Reading a nanobody interface on the HicA toxin, one swap at a time

The target is the HicA toxin of a Clostridium toxin-antitoxin pair, and the chain shown may be one domain of it: MGQCERLYEKIKSNTKDVKFEDIDKLLINYGGFIKREGKGSHFVYKHPKLKGIQDYVTIPRARPVKKVYILKALRLFEQVMNF

The binder is a nanobody, a single antibody domain that touches its target mainly through three loops, CDR1, CDR2 and CDR3. The starting design is: QVQLVESGGGSVQAGGSLRLSCAASGNTDGIIALGWFRQAPGKEREGVAALNLIRRKLYYADSVKGRFTVSLDNAKNTVYLQMNSLKPEDTALYYCAARDPRTFGGYLSPSAYNYWGQGTQVTVSA

Modelled complex:
């Protein structure tokens, strides 16, 4: 029961150097987000319980994922988790 | 696909202590929170204490603050509820619950939890 904590802390501690696979796993496996394919190797993540028009994040498959995408993903994840 | 088994319930006089255990088994990798709930006869199930597994934040009902403590033995996949200074009002069936990402809500809300144990009885006599 420690894998989610380790992944979250890994991403949170260094938002400039996040692999696509790590943020994808956080949102899908621990955040309950639904993933769909977007344009140009982008993926759209939306949580069924977040109802706002802006309550989604679009993330490119990149190496690493740019910080701006990671920060929005973390904000939505933290909103869903409601710490 | 998560099974929860509570143990450690029993009868104790007011002022006494009990330690409840909840062993989790199955696919626990997706679990994001663990909680303790209780239900007295004729009453609704209520949140007692909970642990957020992502930030290790603890939540307690006002009625148990300072008397009850949640802890986790991650190696054993077991969460504990240490119950001190017990009162007759603490008499209830105590449930362990686990939450994965499919639910949404407060950490002491029963509706935020989707896996439940069978419960263990705690009886506190005057």

Residues are numbered straight along each chain, not by an antibody scheme. The structures here are computer predictions, and every outcome is a computed judgement of the modelled interface, not a laboratory measurement.

The site is largely greasy. The target offers Met1 at its front end, Cys4 and Tyr8 on a helix, Phe77 and Met81 on another helix, and Phe83 at its tail. Glu5 adds a negative charge, while Tyr30, Gly31 and Lys49 lie toward the edge. In the starting design, the binder's CDR2 does much of the work: Ile54 sits among Cys4, Tyr8, Phe77, Met81 and Phe83, Arg56 forms a salt bridge with Glu5, and the side chains of Lys57 and Tyr59 hydrogen-bond to the backbone of Phe83. From CDR3, Phe104 lies against Lys49 and Val80, and Tyr107 reaches Met81. CDR1 adds contacts with Met1 and Met81. Each variant below changes the working design, meaning the best one so far.

What happens if the binder's Leu53, in CDR2, becomes a polar residue through the swap Leu53Asn? The variant comes out behind in the prediction, so the working design keeps Leu53. That leucine rests against the target's Met1, and with asparagine the model no longer settles on a trustworthy arrangement. A likely reason is that a polar side chain is a poor partner for greasy methionine.

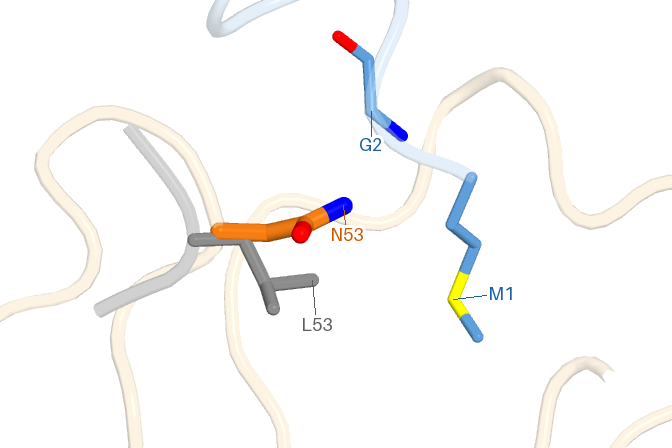
Leu53Asn in the binder, with the old side chain in gray, the new one in orange and the target's Met1 and Gly2 in blue. In every panel, a dashed line is a polar contact in that particular model; the text counts only contacts that most of the models share.

Now take two swaps together, Asp29Gly in CDR1 plus Tyr59Leu in CDR2. Does the binder tolerate them? The pair is expected to reduce affinity by a large margin, and neither swap is kept. Asp29 has only marginal contact with the target's Gln3 and Tyr30, whereas the side chain of Tyr59 hydrogen-bonds to the backbone of Phe83. Leucine cannot make that bond, which probably matters, but the two swaps were never separated here, and the variant's placement is too uncertain to read new contacts.

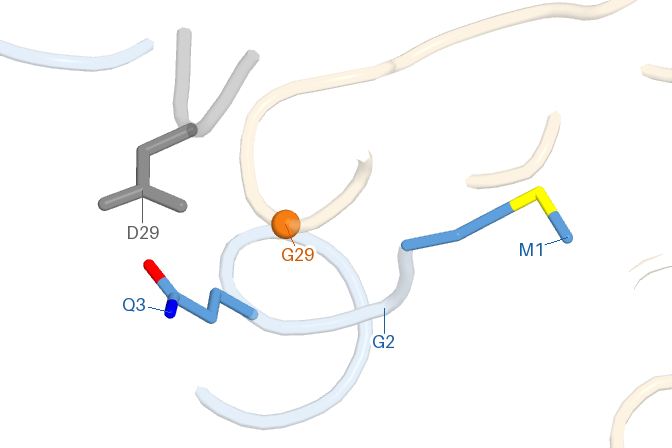
Asp29Gly in the binder, beside the target's Met1, Gly2 and Gln3.

Could CDR3 manage with less aromatic bulk, through Phe104Ser plus Tyr107Leu? This variant falls far behind in the prediction, and the working design is unchanged. Phe104 covers the target's Lys49 and Val80, while Tyr107 packs against Met81 and hydrogen-bonds to its backbone. The combination removes two aromatic rings and a hydrogen-bonding group, a plausible cause of the uncertain pose that results. How the damage divides between the two positions is unknown.

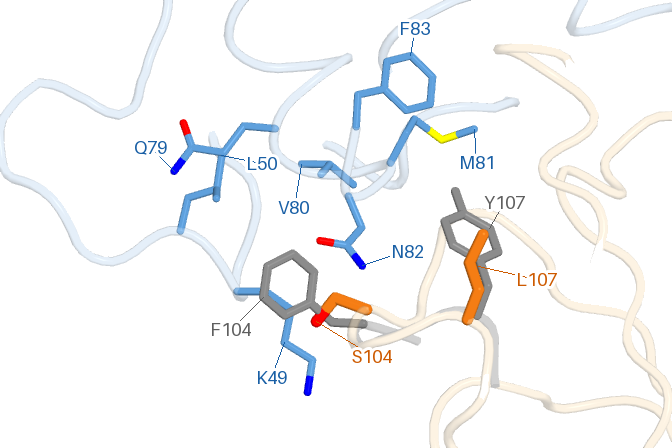
Phe104Ser plus Tyr107Leu in the binder, near the target's Lys49, Val80 and Met81.

If a greasy residue suits position 53, would a much larger one, Leu53Trp, suit it better? It is expected to reduce affinity strongly, so leucine stays. Leucine already meets the target's Met1, and the tryptophan version gives no dependable pose. Tryptophan is greasy too, so its size is the likelier problem: the space beside Met1 may not take so large a side chain.

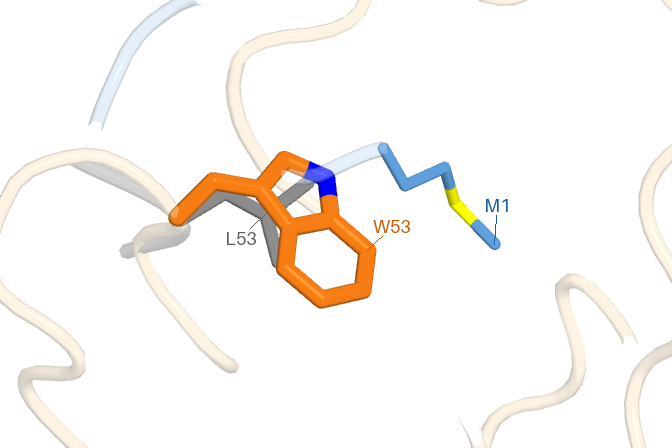
Leu53Trp in the binder, beside the target's Met1.

What about trimming CDR1 while keeping a positive charge in CDR2, with Leu34Gly plus Arg56Lys? The prediction puts this variant far behind, and both original residues remain. Leu34 touches the target's Met1, and Arg56 forms a salt bridge with Glu5. Lysine keeps the charge but glycine has no side chain to offer Met1, so the loss of leucine may weigh heavily. That is only a guess, since the swaps came together and the new pose is unreliable.

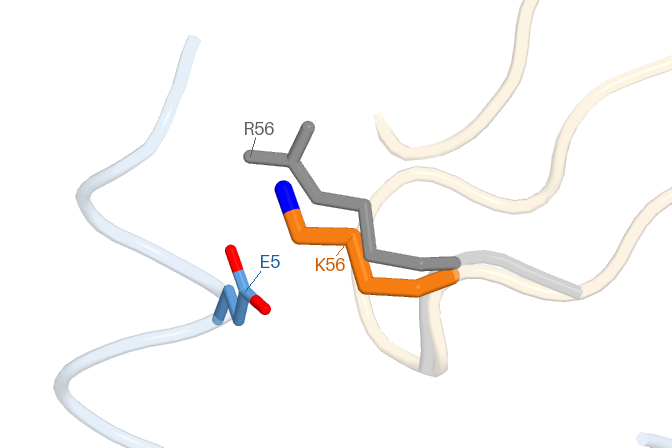
Arg56Lys in the binder, laid onto the earlier design's pose, with the target's Glu5.

Does Tyr59Leu fare any differently when its partner is Pro101Ser, in CDR3? It does not: affinity is again expected to drop sharply, and the working design stands. Tyr59 supplies the side-chain hydrogen bond to the backbone of the target's Phe83, and Pro101 packs on Tyr30 and Gly31. Leucine loses the hydrogen-bonding group and serine is smaller and more polar than proline, so either swap could contribute. With no confident placement to inspect, the blame cannot be divided.

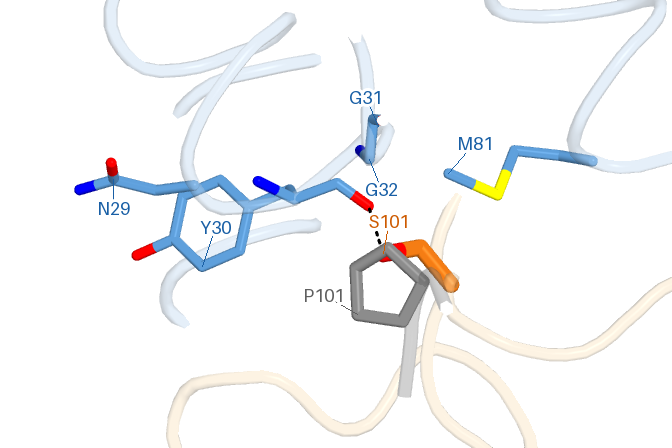
Pro101Ser in the binder, near the target's Tyr30 and Gly31.

What if a charge goes into the middle of the greasy patch, with Ile54Lys in CDR2? The variant comes out far behind in the prediction, and isoleucine is retained. Ile54 touches five target residues, Cys4, Tyr8, Phe77, Met81 and Phe83, more than any other binder residue in the starting design. Lysine would bring a positive charge into these mostly greasy surroundings, which probably costs more than it returns. The model finds no firm pose for it.

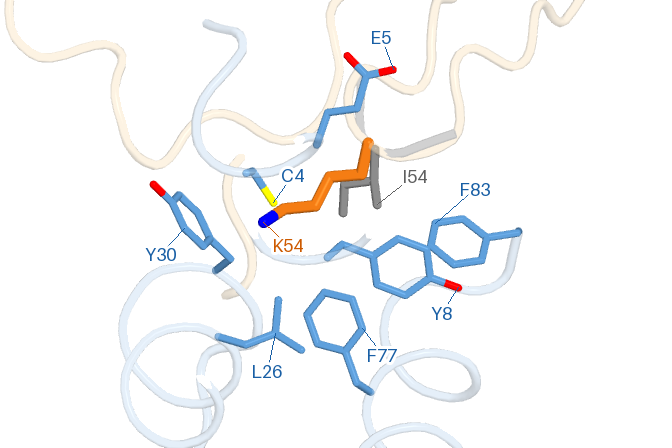
Ile54Lys in the binder, laid onto the earlier design's pose, among the target's Cys4, Tyr8, Phe77 and Phe83.

Three places along CDR2 from there, would the greasy swap Lys57Leu help? No, it is expected to reduce affinity by a wide margin, and lysine stays. The side chain of Lys57 hydrogen-bonds to the backbone of the target's Phe83. Leucine has no group able to do this, a sensible explanation for why the modelled complex loses its definition.

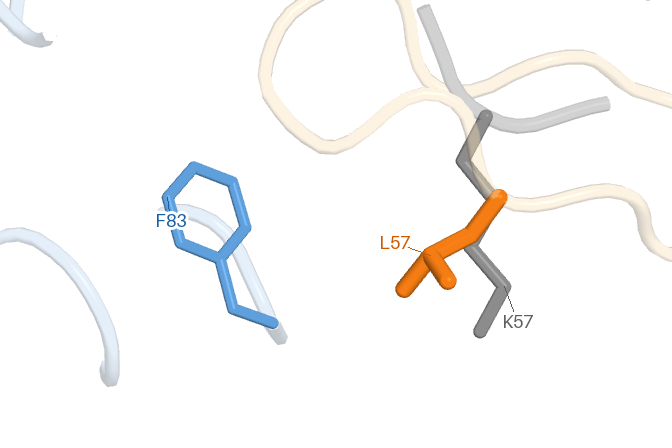
Lys57Leu in the binder, beside the target's Phe83.

Back in CDR3, what does adding a single hydroxyl do, with Phe104Tyr? This one comes out ahead in the prediction, and Tyr104 is carried forward. The new ring keeps the old contacts with the target's Lys49 and Val80. Elsewhere, the binder's Asp29 now packs on Gln3 and Ile31 on Met1, while Pro101 gives up Gly31 but keeps Tyr30. Keeping the aromatic ring probably preserves the fit, though the contacts don't show what the hydroxyl itself adds.

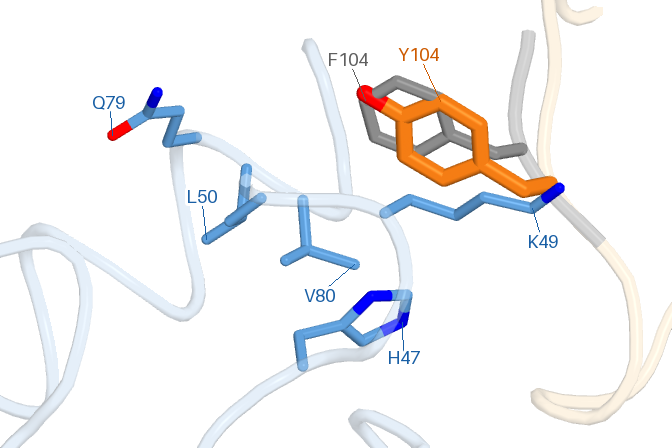
Phe104Tyr in the binder, near the target's His47, Lys49 and Val80.

Can the edge of the site be filled with larger or greasier groups, through Gly30Tyr in CDR1 plus Pro101Val in CDR3? The prediction places this pair far behind the working design, which is kept. The binder's Gly30 has only slight contact with the target's Tyr30, and Pro101 packs on that same tyrosine. Going from glycine to tyrosine is a big jump in size, so crowding is possible, but the pose is not reliable enough to confirm it or to separate the two swaps.

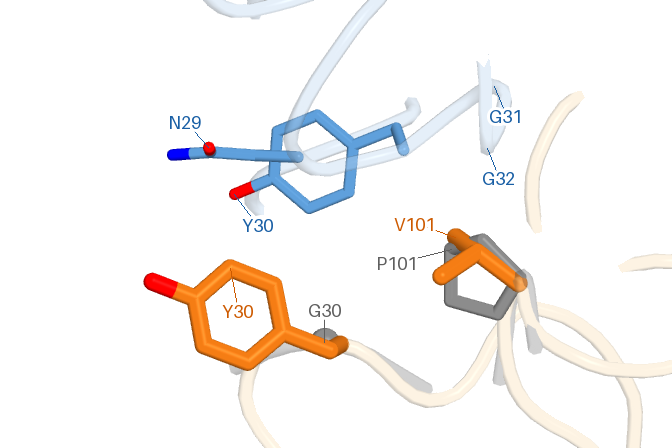
Pro101Val plus Gly30Tyr in the binder, near the target's Asn29, Tyr30 and Gly31.

How sensitive is CDR1 to gentle changes, such as Ile31Leu plus Ile32Val? Sensitive enough that the variant is expected to reduce affinity, so both isoleucines stay. Ile31 packs on the target's Met1 and Ile32 on Met81. After the swaps, Leu31 only grazes Met1, and Val32 has marginal contact with Tyr30 and Met81. All four side chains are greasy, so small differences in shape and size, not polarity, may explain the weaker contacts.

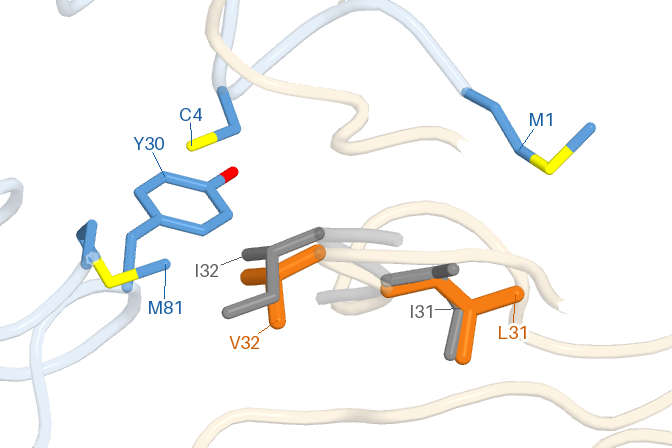
Ile32Val plus Ile31Leu in the binder, near the target's Met1, Tyr30 and Met81.

Suppose the binder's Tyr107, in CDR3, gives way to a flexible greasy residue, Tyr107Met. Is greasiness enough? Apparently not, because the variant drops far behind in the prediction and tyrosine remains. Tyr107 both packs on the target's Met81 and hydrogen-bonds to its backbone through the side chain. Methionine could still offer a greasy surface but not that hydrogen bond, the likeliest reason the model loses confidence in the pose.

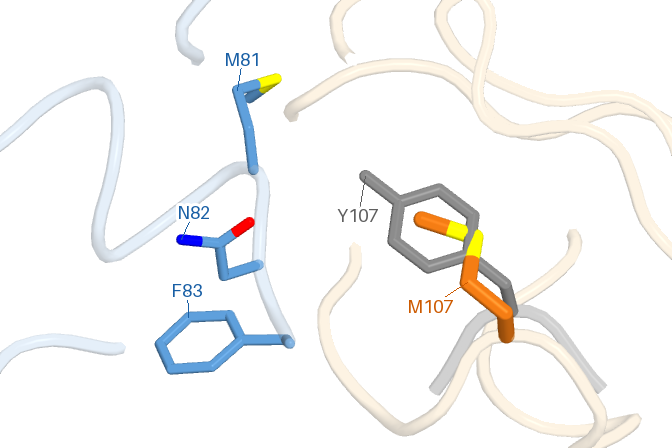
Tyr107Met in the binder, near the target's Met81, Asn82 and Phe83.

What do two arginines bring, with Lys57Arg in CDR2 plus Thr103Arg in CDR3? They are expected to enhance affinity by a large margin, and both are carried forward. Arg57 keeps the side-chain hydrogen bond to the backbone of the target's Phe83, though it no longer packs on that residue as Lys57 did. Position 103 has no steady contact before or after. Elsewhere, Ile32 gains Tyr30 and Tyr104 trades Val80 for His47, while Asp29 lets go of Gln3. These modest shifts don't account for so large a gain, and neither arginine can be credited alone.

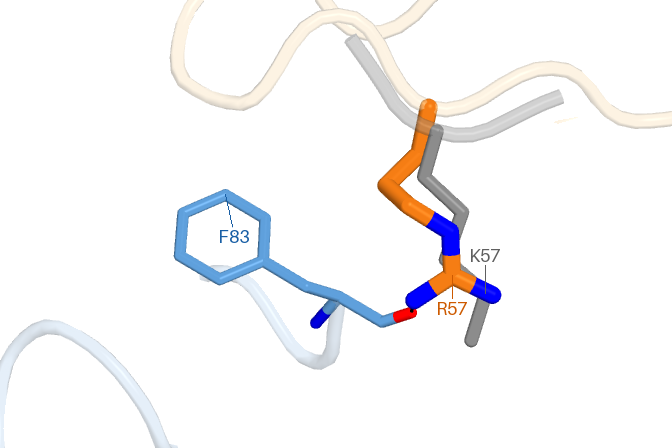
Lys57Arg in the binder, beside the target's Phe83.

With those arginines in place, how does a slightly smaller greasy residue do at position 53, with Leu53Val? The result is essentially level with the working design, so leucine is kept. Leu53 packs on the target's Met1, whereas Val53 packs on Cys4. Thr28 loses its contact with Met1, but Asn77, in the framework, gains a side-chain hydrogen bond to Met1's backbone. Valine is still greasy and compact, which may be why little changes overall.

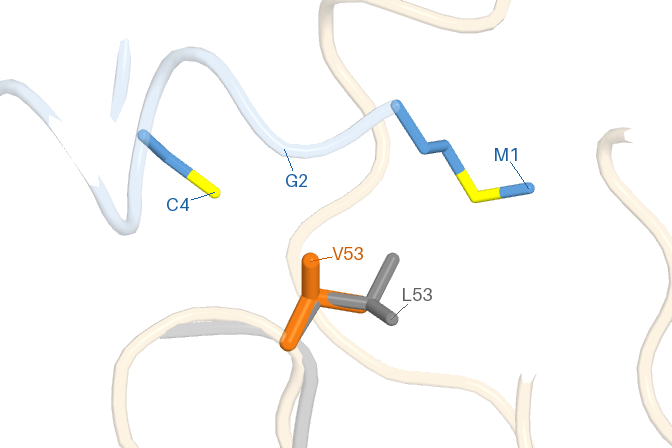
Leu53Val in the binder, near the target's Met1, Gly2 and Cys4.

And a long, charged residue at the same place, Leu53Lys? It falls far behind in the prediction, leaving Leu53 where it was. The contact at stake is again the one with the target's Met1, and no well-defined pose replaces it. A positive charge has little to pair with beside a methionine, which probably explains the loss.

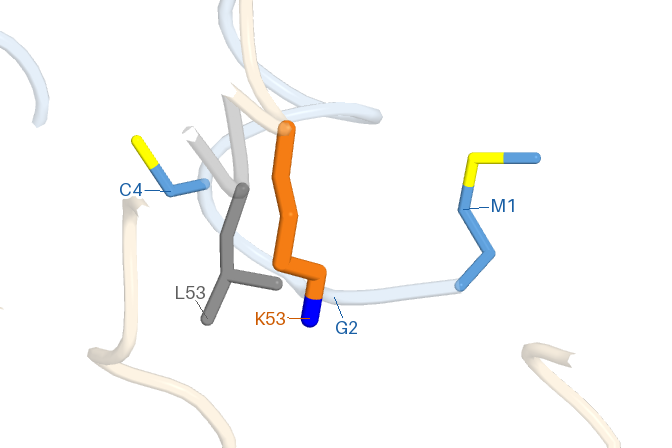
Leu53Lys in the binder, near the target's Met1, Gly2 and Cys4.

What if CDR2 is reshaped where it meets the target's tail, with Asn52Trp plus Arg55His? A strong reduction in affinity is expected, and neither swap is adopted. Asn52 packs on the target's Phe83, and Arg55 on both Tyr8 and Phe83. Tryptophan is far bulkier than asparagine, so it may not fit there, but histidine changes at the same time and the resulting pose cannot be trusted in detail.

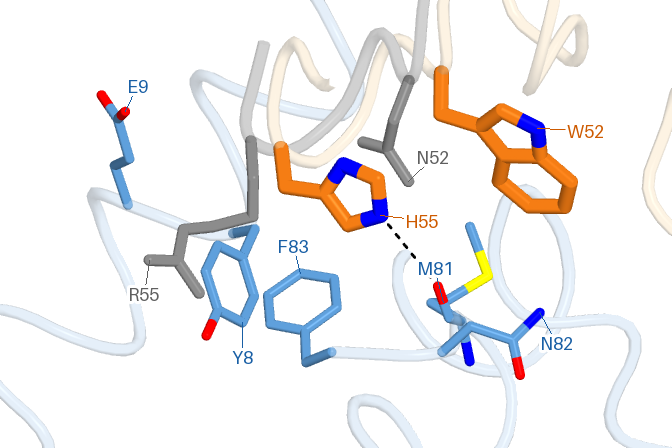
Arg55His plus Asn52Trp in the binder, near the target's Tyr8, Met81 and Phe83.

Can Arg55 be cut back to alanine while Tyr104 becomes a different ring, with Arg55Ala plus Tyr104His? This variant too lands far behind in the prediction, and the working design holds. Ala55 still touches the target's Phe83 but loses Tyr8. His104 gains a hydrogen bond to His47 and keeps packing on His47 and Lys49, but loses Pro48. Ile31 and Leu53 also let go of Met1, while Asp29 regains Gln3. The smaller side chain at 55 may account for the lost Tyr8 contact, but the separate costs of the two swaps remain unknown.

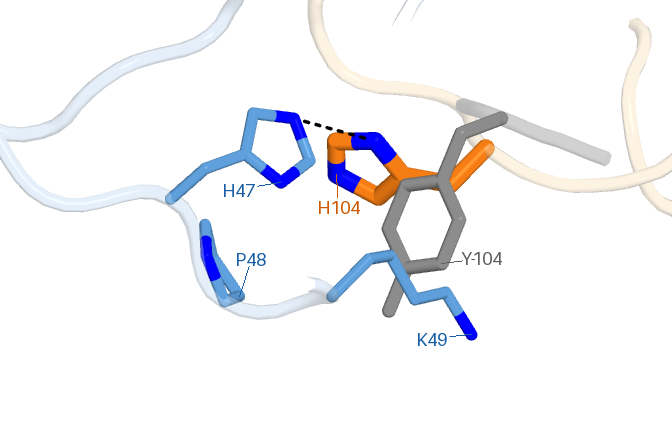
Tyr104His in the binder, near the target's His47, Pro48 and Lys49.

The overall best is therefore the starting nanobody with Phe104Tyr, Lys57Arg and Thr103Arg, and it is predicted to be far ahead of the start: QVQLVESGGGSVQAGGSLRLSCAASGNTDGIIALGWFRQAPGKEREGVAALNLIRRRLYYADSVKGRFTVSLDNAKNTVYLQMNSLKPEDTALYYCAARDPRRYGGYLSPSAYNYWGQGTQVTVSA

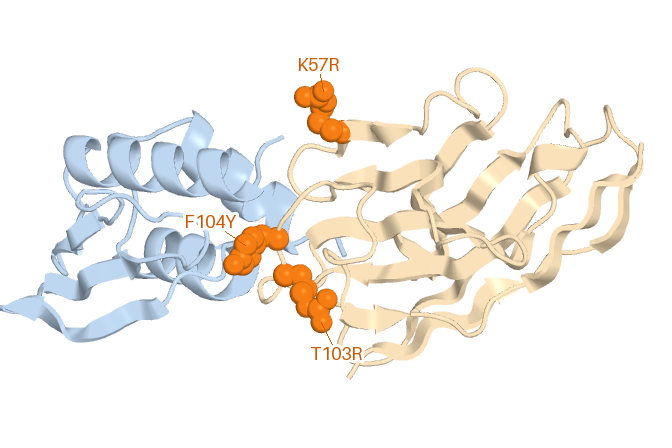
The whole final complex, with the target in pale blue, the binder in pale orange and the side chains that differ from the start as orange spheres.

What, then, does this target want from a binder? The predictions favor a greasy center. Position 54 carries the broadest contact and suits isoleucine, not a charge. Position 53, near the target's Met1, favors a compact greasy side chain: leucine and valine come out level, while asparagine, lysine and bulky tryptophan all fall behind. In CDR1, Ile31 and Ile32 are best left alone, since even close relatives lose ground as a pair.

Around that center, the predictions favor side chains that hydrogen-bond to the target's backbone. Position 57 needs such a group to reach Phe83; lysine and arginine both provide it and leucine does not. Tyr107 does the same at Met81, where methionine is no substitute. Tyr59 probably belongs with them, although its leucine swap was only seen alongside others. Position 104 favors an aromatic ring, with tyrosine ahead of phenylalanine; serine and histidine appear only in losing pairs, so their own effects are uncertain.

Some positions call for caution rather than a rule. Leu34, Asn52, Arg55, Arg56 and Pro101 all touch the target, and every variant that changes them falls far behind, but always with a second swap present. Keeping them is the safer choice. The arginines at 57 and 103 are best kept together, because their large predicted gain belongs to the pair. Above all, the predictions advise against putting charge into the greasy center, forcing bulk in beside Met1, or giving up a side chain that holds the target's backbone.